# Editing a nanobody against HicB

The surface that this nanobody covered on the pilus assembly protein HicB, from Bacillota, consisted of several strands, their adjoining loops and one side of a helix. It offered aromatic rings to lean against, backbone groups available for hydrogen bonds, and a scattering of charges. Every structure and binding effect described here was computed, and none was measured.

Target sequence: MNDTYVFPSVFHTEADGISIFFPDLPGCFSCADTMEQAFSRAKEALQLHLYGMEEDGETIPASSPVGKISLRAGETIAMIEAWMPPFRERMDNRATNKTVTIPRWLDTLARREKVNYSQLLQRALKSYLGVGENPSSRVHI

Starting nanobody: QLQLVESGGGLVQAGGSMRLSCAASRNLGKYGMGWHRQAPGKQRELVAKIIGVYTRYADSVKGRFTISRDNTKNTVYLQMNSLKVEDTAVYYCAAWDYYDRESYWGQGTQVTVSS

A model of the two together, with the target as the first chain:
């Protein structure tokens, strides 16, 4: 798993905006209204697509050389860099929903005491797993 | 080899609404999808397209039409609201394979808007 990826994207300009796709990454698409927005949107799409491939255990392909990419009229190549560590950290810290079943008597007591189930569950998981805030703390030189 | 089948067309009063469906024979994940229309004696024109999660519309339909897709059903939809007589046309579903540079088209469904 690499921390940095660089892939060629194709920007296809149309009357209604810019379409973006990555020749090496089928299904990695985006679009934008301006060239400046296109670069930002391409990076977001690339990061999300690569993150999904990493999560699924898929092999990330090698990027194609620019000279091997065929372009049509109105198309240009933009080399897009994805710096993955901040993106992975953001995705790993996002909230997710979990559905759990507990005995009714316990649920009744917890509701009466106005327990915050989410906070309590997170605290219990952190304690069980032996983690606090960020387990990947840097080691100083 | 991708097959597209439109449905949901018909006759509707001006100001009315209609939803077109386009069923695909395979997963749509690698395709740009769109709707085009052709009125009698006119050239075929783009109405709407969807690329990933992003949509684009012809100026004549902005605010009235909405394209969406459901990849679990391999289906693309066109919701048409506030229909006008000038929306009368045959509507075609289209798919675009950016990687093979191929396009695929359905047979079309007639939409007729009466005043």
């Amino acid at each position: 798993m690499n921390d940095t990826y660089v892939f060629p994207s194709v920007f296809h300009t149309e009357a209604d905006g810019i379409s973006i796709f990555f020749p090496d990454l089928p299904g990695c698409f985006s679009c934008a209204d301006t060239m400046e927005q296109a670069f930002s949107r391409a990076k977001e799409a690339l990061q999300l697509h690569l993150y999904g491939m990493e999560e699924d255990g898929e092999t990330i392909p090698a990027s194609s050389p620019v000279g091997k990419i065929s372009l049509r009229a109105g198309e240009t190549i933009a080399m897009i860099e994805a710096w993955m560590p901040p993106f992975r950290e953001r995705m790993d810290n996002r909230a997710t929903n979990k559905t759990v079943t507990i005995p009714r008597w316990l649920d009744t007591l917890a509701r009466r005491e106005k327990v915050n189930y989410s906070q309590l569950l997170q605290r219990a998981l952190k304690s069980y797993l032996g983690v606090g805030e960020n387990p990947s703390s840097r080691v100083h030189i | 080899q991708l097959q597209l089948v439109e449905s949901g067309g018909g006759l509707v009063q001006a100001g009315g609404s209609m939803r077109l469906s386009c069923a695909a024979s395979r997963n749509l994940g690698k395709y740009g999808m769109g709707w085009h229309r052709q009125a009698p004696g006119k050239q075929r024109e783009l109405v709407a397209k969807i690329i990933g999660v992003y949509t684009r519309y012809a100026d004549s339909v902005k605010g009235r039409f909405t394209i969406s897709r459901d990849n679990t059903k391999n289906t693309v939809y066109l919701q048409m609201n506030s229909l006008k007589v000038e929306d009368t046309a045959v509507y075609y579903c289209a798919a675009w394979d950016y990687y093979d540079r191929e396009s695929y088209w359905g047979q079309g469904t007639q939409v007729t808007v009466s005043s």

Numbering runs sequentially along each chain and follows no antibody scheme. HicB residues are labelled as the target's, and all others belong to the nanobody. Each mutant was built from, and compared with, the working design, meaning the best one so far.

## The helix side and the charged edge

The first mutant carried Y54→R in CDR2, where the tyrosine had rested against target S30, C31 and R41. Predicted binding strength seemed level with that of the working design, so tyrosine stayed. The arginine hydrogen-bonded to target S30 and formed a salt bridge with target E44, but it also lay against the positively charged target R41. Attraction and repulsion may have roughly cancelled.

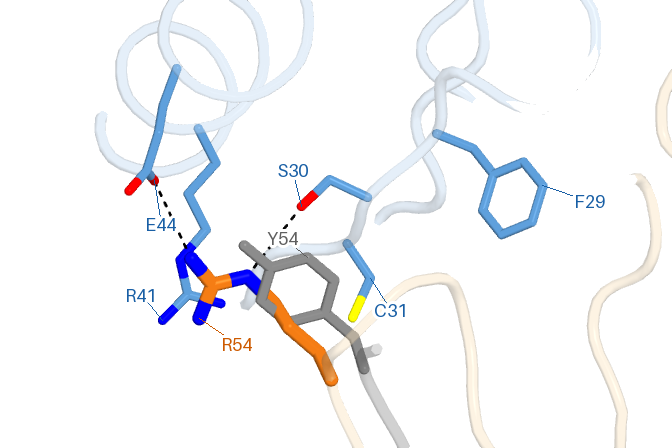
Y54→R, with the old side chain in gray, the new one in orange, and target F29, S30, C31, R41 and E44 in blue. Here and below, any dashes link polar atoms that lie close in one sampled model; the description keeps to bonds found in a majority of the models.

In CDR3, R101→I replaced an arginine that formed a salt bridge with target E75, hydrogen-bonded to the backbone of target S70 and lay along target R72. Modelling suggested poorer binding, and the edit was dropped. The mutant could not be placed reliably on the target, so its contacts were unknown. An isoleucine side chain can make neither polar interaction, which probably cost more than was gained by removing a like charge beside target R72.

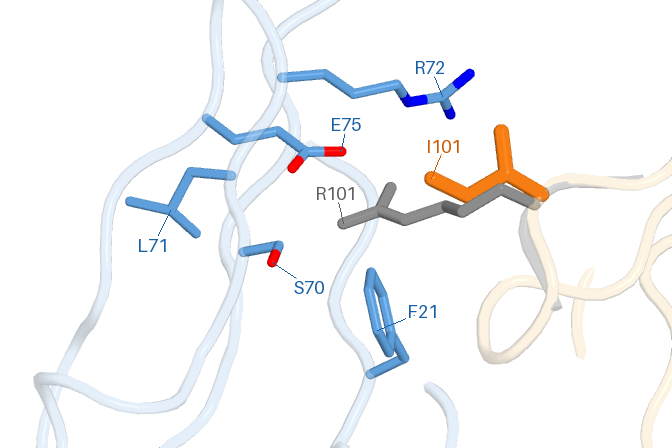
R101→I, with the mutant laid onto the earlier design's pose beside target F21, S70, L71, R72 and E75.

## Around target F29 and its strand

The CDR1 edit L28→I changed a leucine that had no lasting contact with the target. The predicted hold was neither tighter nor looser, and leucine was retained. Isoleucine did not engage the target either, so this exchange of similar hydrophobic residues presumably left the interface undisturbed.

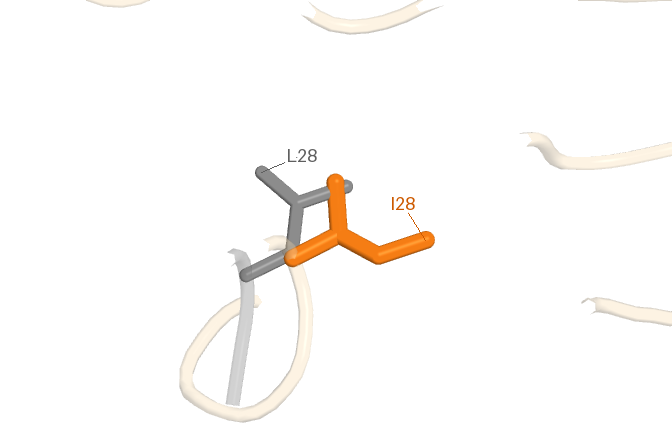
L28→I, with no target residue near enough to be drawn.

The next mutant combined G32→A, G52→N and Y99→P. G32 in CDR1 had no consistent partner, and G52 in CDR2 only grazed target F29. Y99 in CDR3 lay against target F21, P23, L25, P26 and F29 and hydrogen-bonded to the backbone of target F22 and L25. Together, the edits yielded a tighter predicted binder, which became the working design.

A32 now brushed target F29, while N52 leaned on that residue and hydrogen-bonded to its backbone. The unedited I51 gained contact with target S30. P99 made only faint contact with target F21, F22 and P23. Gains around target F29 may have outweighed the loss of the tyrosine's contacts, or proline may have steadied the loop, but no single edit could be credited.

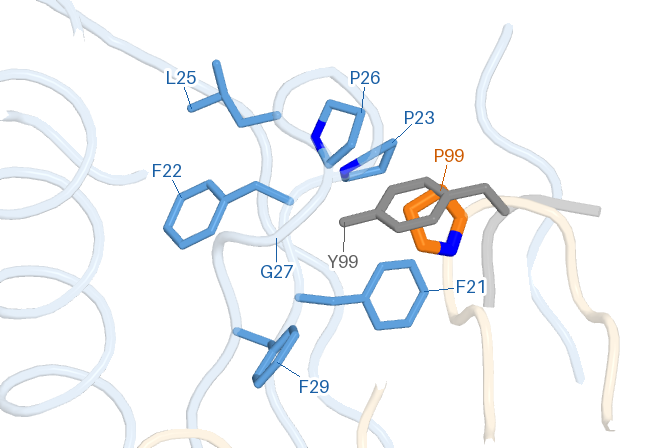
Y99→P beside target F21, F22, P23, L25, P26, G27 and F29.

G29→L, I51→L and Y54→W were then made together. G29 had skimmed target G27 and F29, I51 had covered target F29, S30 and C31, and Y54 had met target C31 and R41. Computed binding strength seemed to match that of the working design, and none of the edits was kept.

L29 remained peripheral, and L51 held on to target F29 alone. W54 kept the tyrosine's partners and added packing and a hydrogen bond at target S30. Elsewhere, N52 gained a bond to the backbone of target G27, while Y98 lost its packing against target S19. Such gains and losses may have balanced.

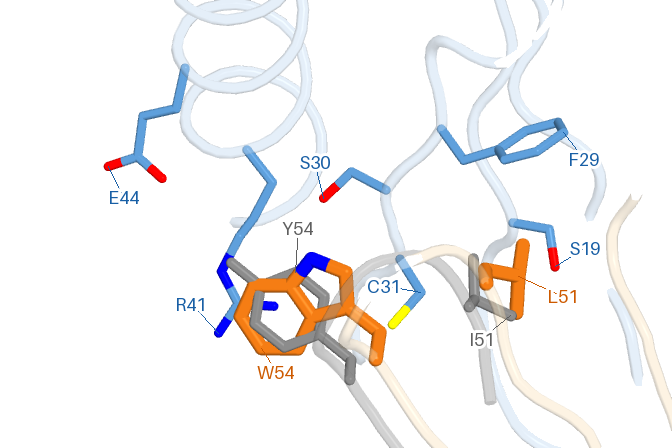
Y54→W and I51→L with target S19, F29, S30, C31, R41 and E44.

Y54→G exchanged the ring that sat against target C31 and R41 for no side chain at all. The calculation suggested poorer binding, so tyrosine remained. No dependable bound arrangement emerged for this mutant. Since arginine and tryptophan had both been tolerated, the position seemed to need a side chain large enough to reach the target. Glycine may also have made CDR2 more flexible.

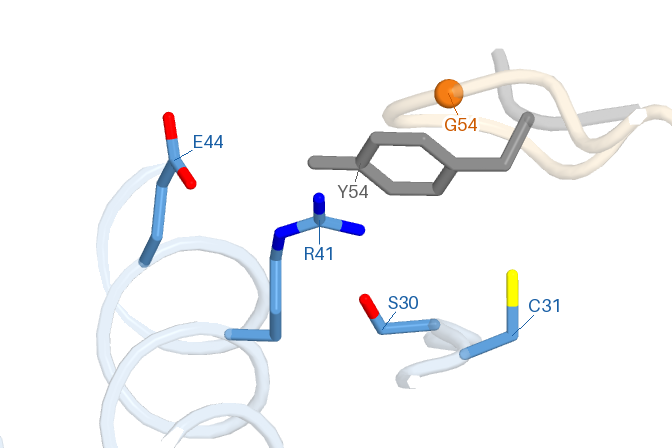
Y54→G near target S30, C31, R41 and E44.

I51→A shortened the branched side chain lying across target F29, S30 and C31. The predicted effect was a far tighter hold, and this mutant became the working design.

Alanine still reached the same target residues, and the changes appeared around it. Framework residue L46 met target D16, N52 bonded to the backbone of target G27, and Y54 shifted from target C31 to target S30. R56 was no longer close to the like charge of target R41, although K49 lost a salt bridge with target D16. The isoleucine had probably been propping the surfaces apart. A residue can touch the target and still be too large for its place.

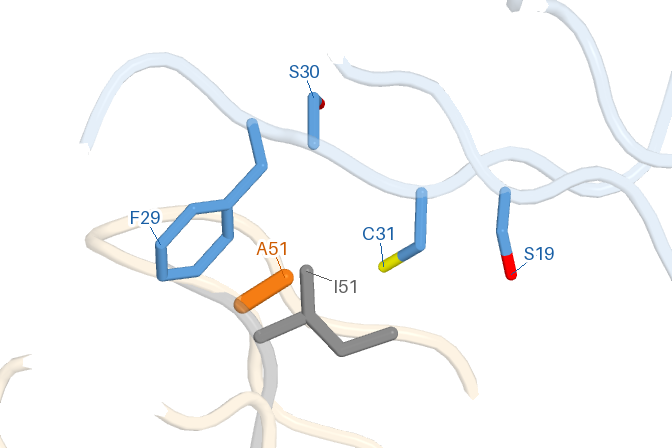
I51→A with target S19, F29, S30 and C31.

## The acidic loops and the helix face

R56→Y altered a CDR2 arginine that hydrogen-bonded to the backbone of target D16 and A32, rested on target C31 and A32, and paired with target D33. The edit yielded a far looser predicted binder and was discarded.

Tyrosine engaged only target D16, through packing and a bond to its backbone. A51 also lost target C31, and Y54 lost target A45. Arginine's charged tip can donate several hydrogen bonds while pairing with an acid. A lone hydroxyl apparently could not replace it, and the disturbance seemed to spread along CDR2.

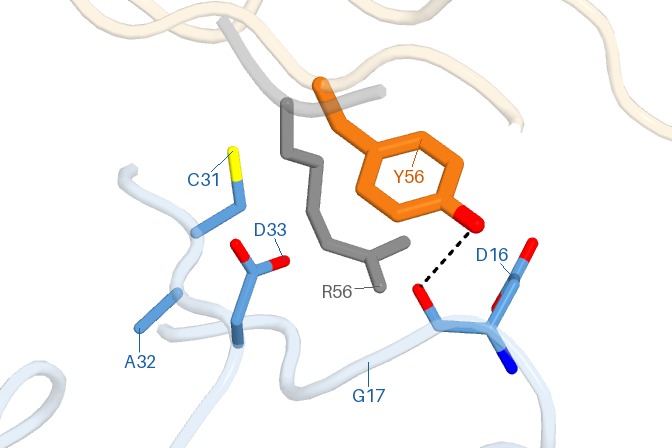
R56→Y among target D16, G17, C31, A32 and D33.

Another mutant brought together A32→V, Y54→G and P99→I. A32 had rested on target F29, and P99 had just reached target F21. Y54 by now lay against target S30, R41, E44 and A45, with hydrogen bonds to target E44 and the backbone of target A45. Predicted binding strength seemed far lower than for the working design, which was left as it was.

V32 kept target F29 and I99 settled against target F21 and P23, but G54 only grazed target C31 and R41, and A51 lost target C31. Given the earlier result for glycine alone, losing the ring at position 54 was a likely cause, though the other edits may have contributed.

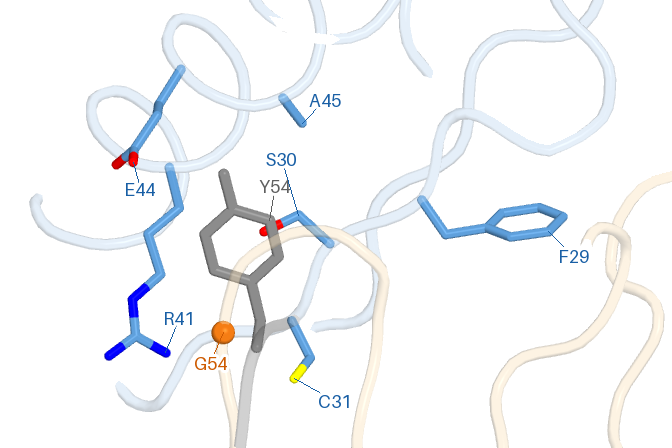
Y54→G with target F29, S30, C31, R41, E44 and A45.

K30→L was next paired with Y54→F. K30 in CDR1 had made glancing contact with target F29, while Y54 had the packing and hydrogen bonds just described. Modelling suggested far better binding, and both edits entered the working design.

F54 still lay against target S30, R41, E44 and A45, without the hydrogen bonds, and L30 lightly touched target P26, G27 and F29. These contacts did not readily explain so large a gain. A hydroxyl must shed water to enter an interface, and its bonds may not have repaid that cost. Leucine may also have suited the nonpolar patch better than lysine. Neither edit was tested alone.

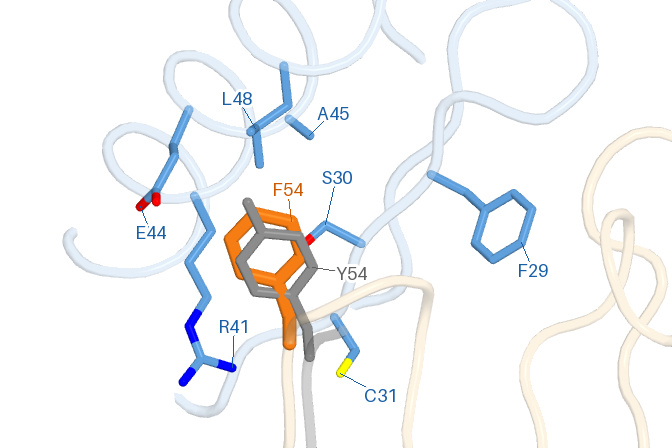
Y54→F beside target F29, S30, C31, R41, E44, A45 and L48.

The following mutant carried F54→Y, T55→S and P99→Y. F54 had spanned target S30 and the helix, the backbone of T55 had bonded to target R41, and P99 had leaned on target F21. The modelled hold became looser, and the edits were set aside.

Y54 regained its hydrogen bonds, and S55 kept the backbone bond. Y99 met target F21, P23 and P26 and bonded to the backbone of target F22, L25, G27 and C28. K49 traded contact with target C31 for a bond to target S19. The richer contacts did not explain the decline, although the cost of burying polar groups was again a possibility.

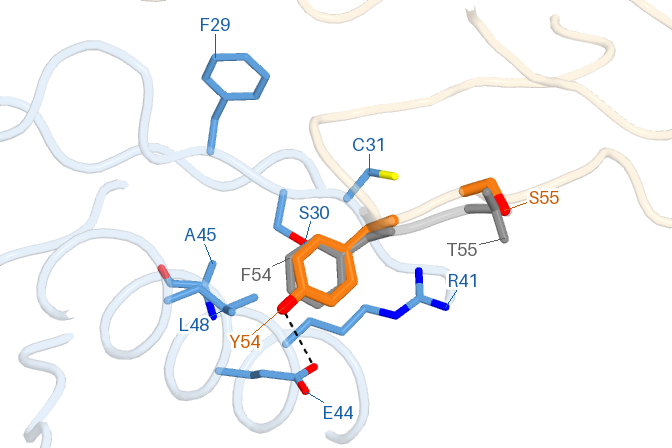
F54→Y and T55→S with target F29, S30, C31, R41, E44, A45 and L48.

## The rim and the aromatic patch

G29→V, V53→I and D100→L changed residues that had only brushed target F29, L48 and R72, respectively. They yielded a binder predicted to be equivalent to the working design and were not carried forward. I53 made fuller contact with target L48, while V29 and L100 stayed marginal. The added hydrophobic surface was probably too exposed to matter.

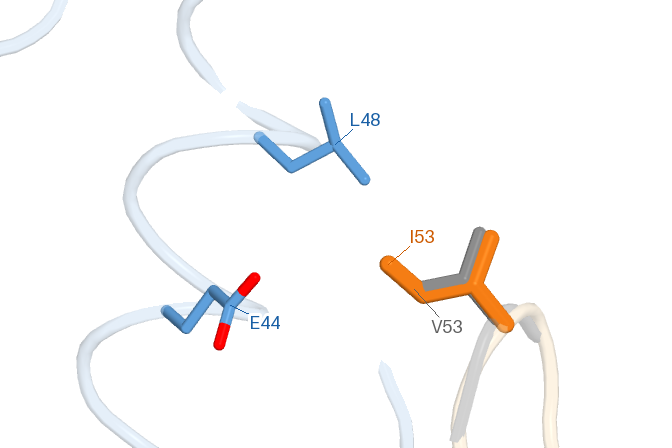
V53→I near target E44 and L48.

D100→A, made alone, removed the CDR3 acid that sat just within reach of target R72. Computed binding strength seemed level with that of the working design, so aspartate stayed. Alanine made the same slight contact, suggesting, as leucine had, that the charge here contributed little.

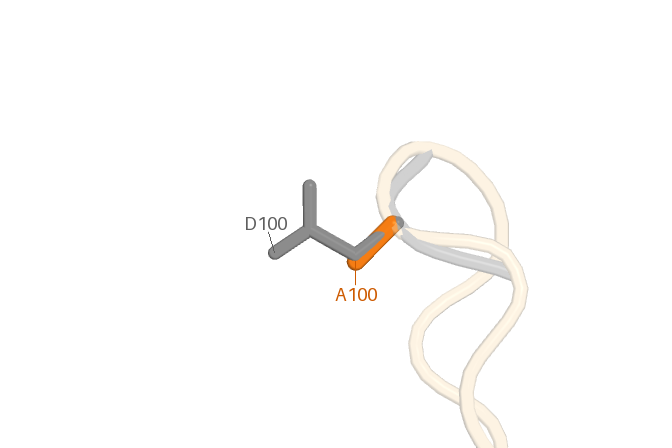
D100→A, with no target residue close enough to appear.

L30→Y put a ring where leucine had skimmed target P26, G27 and F29. The prediction suggested unchanged binding, and leucine was kept. Tyrosine rested more fully on target P26 and G27 but no longer reached target F29, perhaps an even trade.

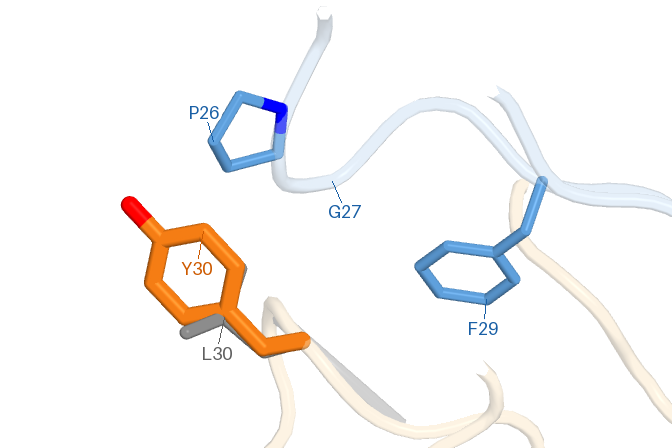
L30→Y beside target P26, G27 and F29.

A further mutant combined G29→K, N52→D and Y98→W. G29 had grazed target F29, and N52 had leaned on that residue while bonding to the backbone of target G27 and F29. Y98 had lain against target S19, F21 and F29, with a hydrogen bond to the serine. The predicted hold was looser, and the working design stood.

K29 remained peripheral. D52 lost the backbone bonds and scarcely met target F29, while W98 added contact with target I20 but lost the bond to target S19. K49 and R101 also slipped from target C31 and F21, respectively. Aspartate lacks asparagine's hydrogen-bond donor, a plausible cause, though its effect could not be separated from the others.

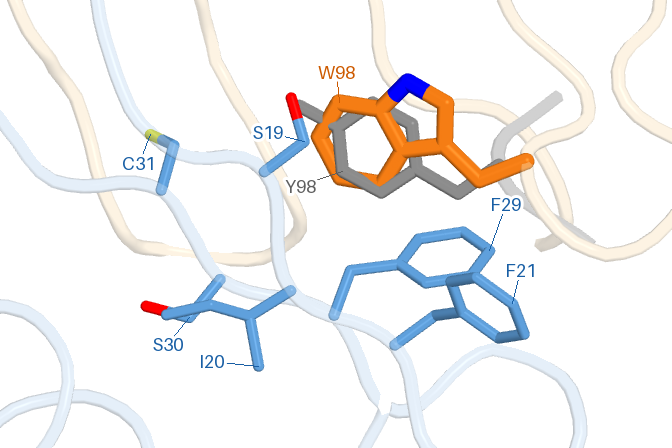
Y98→W among target S19, I20, F21, F29, S30 and C31.

## The whole interface

The best design overall carried K30→L, G32→A, I51→A, G52→N, Y54→F and Y99→P. It was predicted to bind far better than the starting nanobody, and its interface was modelled with confidence.

Final nanobody: QLQLVESGGGLVQAGGSMRLSCAASRNLGLYAMGWHRQAPGKQRELVAKIANVFTRYADSVKGRFTISRDNTKNTVYLQMNSLKVEDTAVYYCAAWDYPDRESYWGQGTQVTVSS

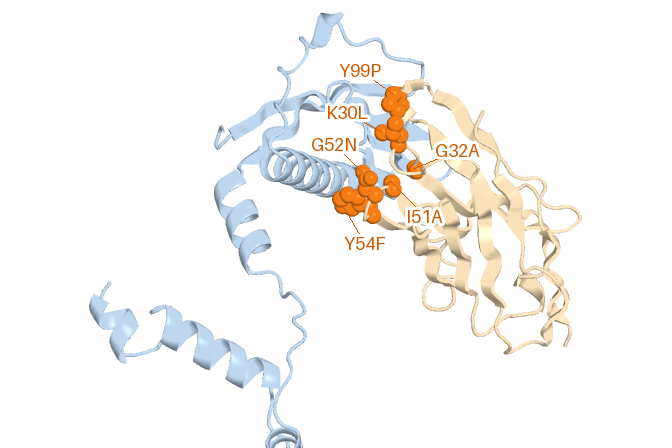
The final complex, with the target in pale blue, the nanobody in pale orange and the side chains that differ from the start as orange spheres.

The predictions favored a close-fitting CDR2 flanked by charged anchors. The clearest evidence, from single edits, supported a small alanine at position 51 over target F29 to C31, a large side chain at 54 against the target helix, and arginines at 56 and 101 facing target D33 and E75. Combined edits pointed less directly to phenylalanine at 54 and to asparagine at 52, bonded to the target backbone. In the final model, A32, Y98 and P99 covered the patch formed by target F21 and F29, while K49 paired with target E14.

The predictions argued against glycine at 54, extra bulk at 51, the uncharged replacements tried for either arginine and, more tentatively, an acid at 52. Extra hydrophobic surface at 29, 53 and 100 brought no predicted benefit, and additional hydrogen bonds were no guarantee of one. Above all, the models favored side chains sized to let CDR2 settle against the target with its anchors intact.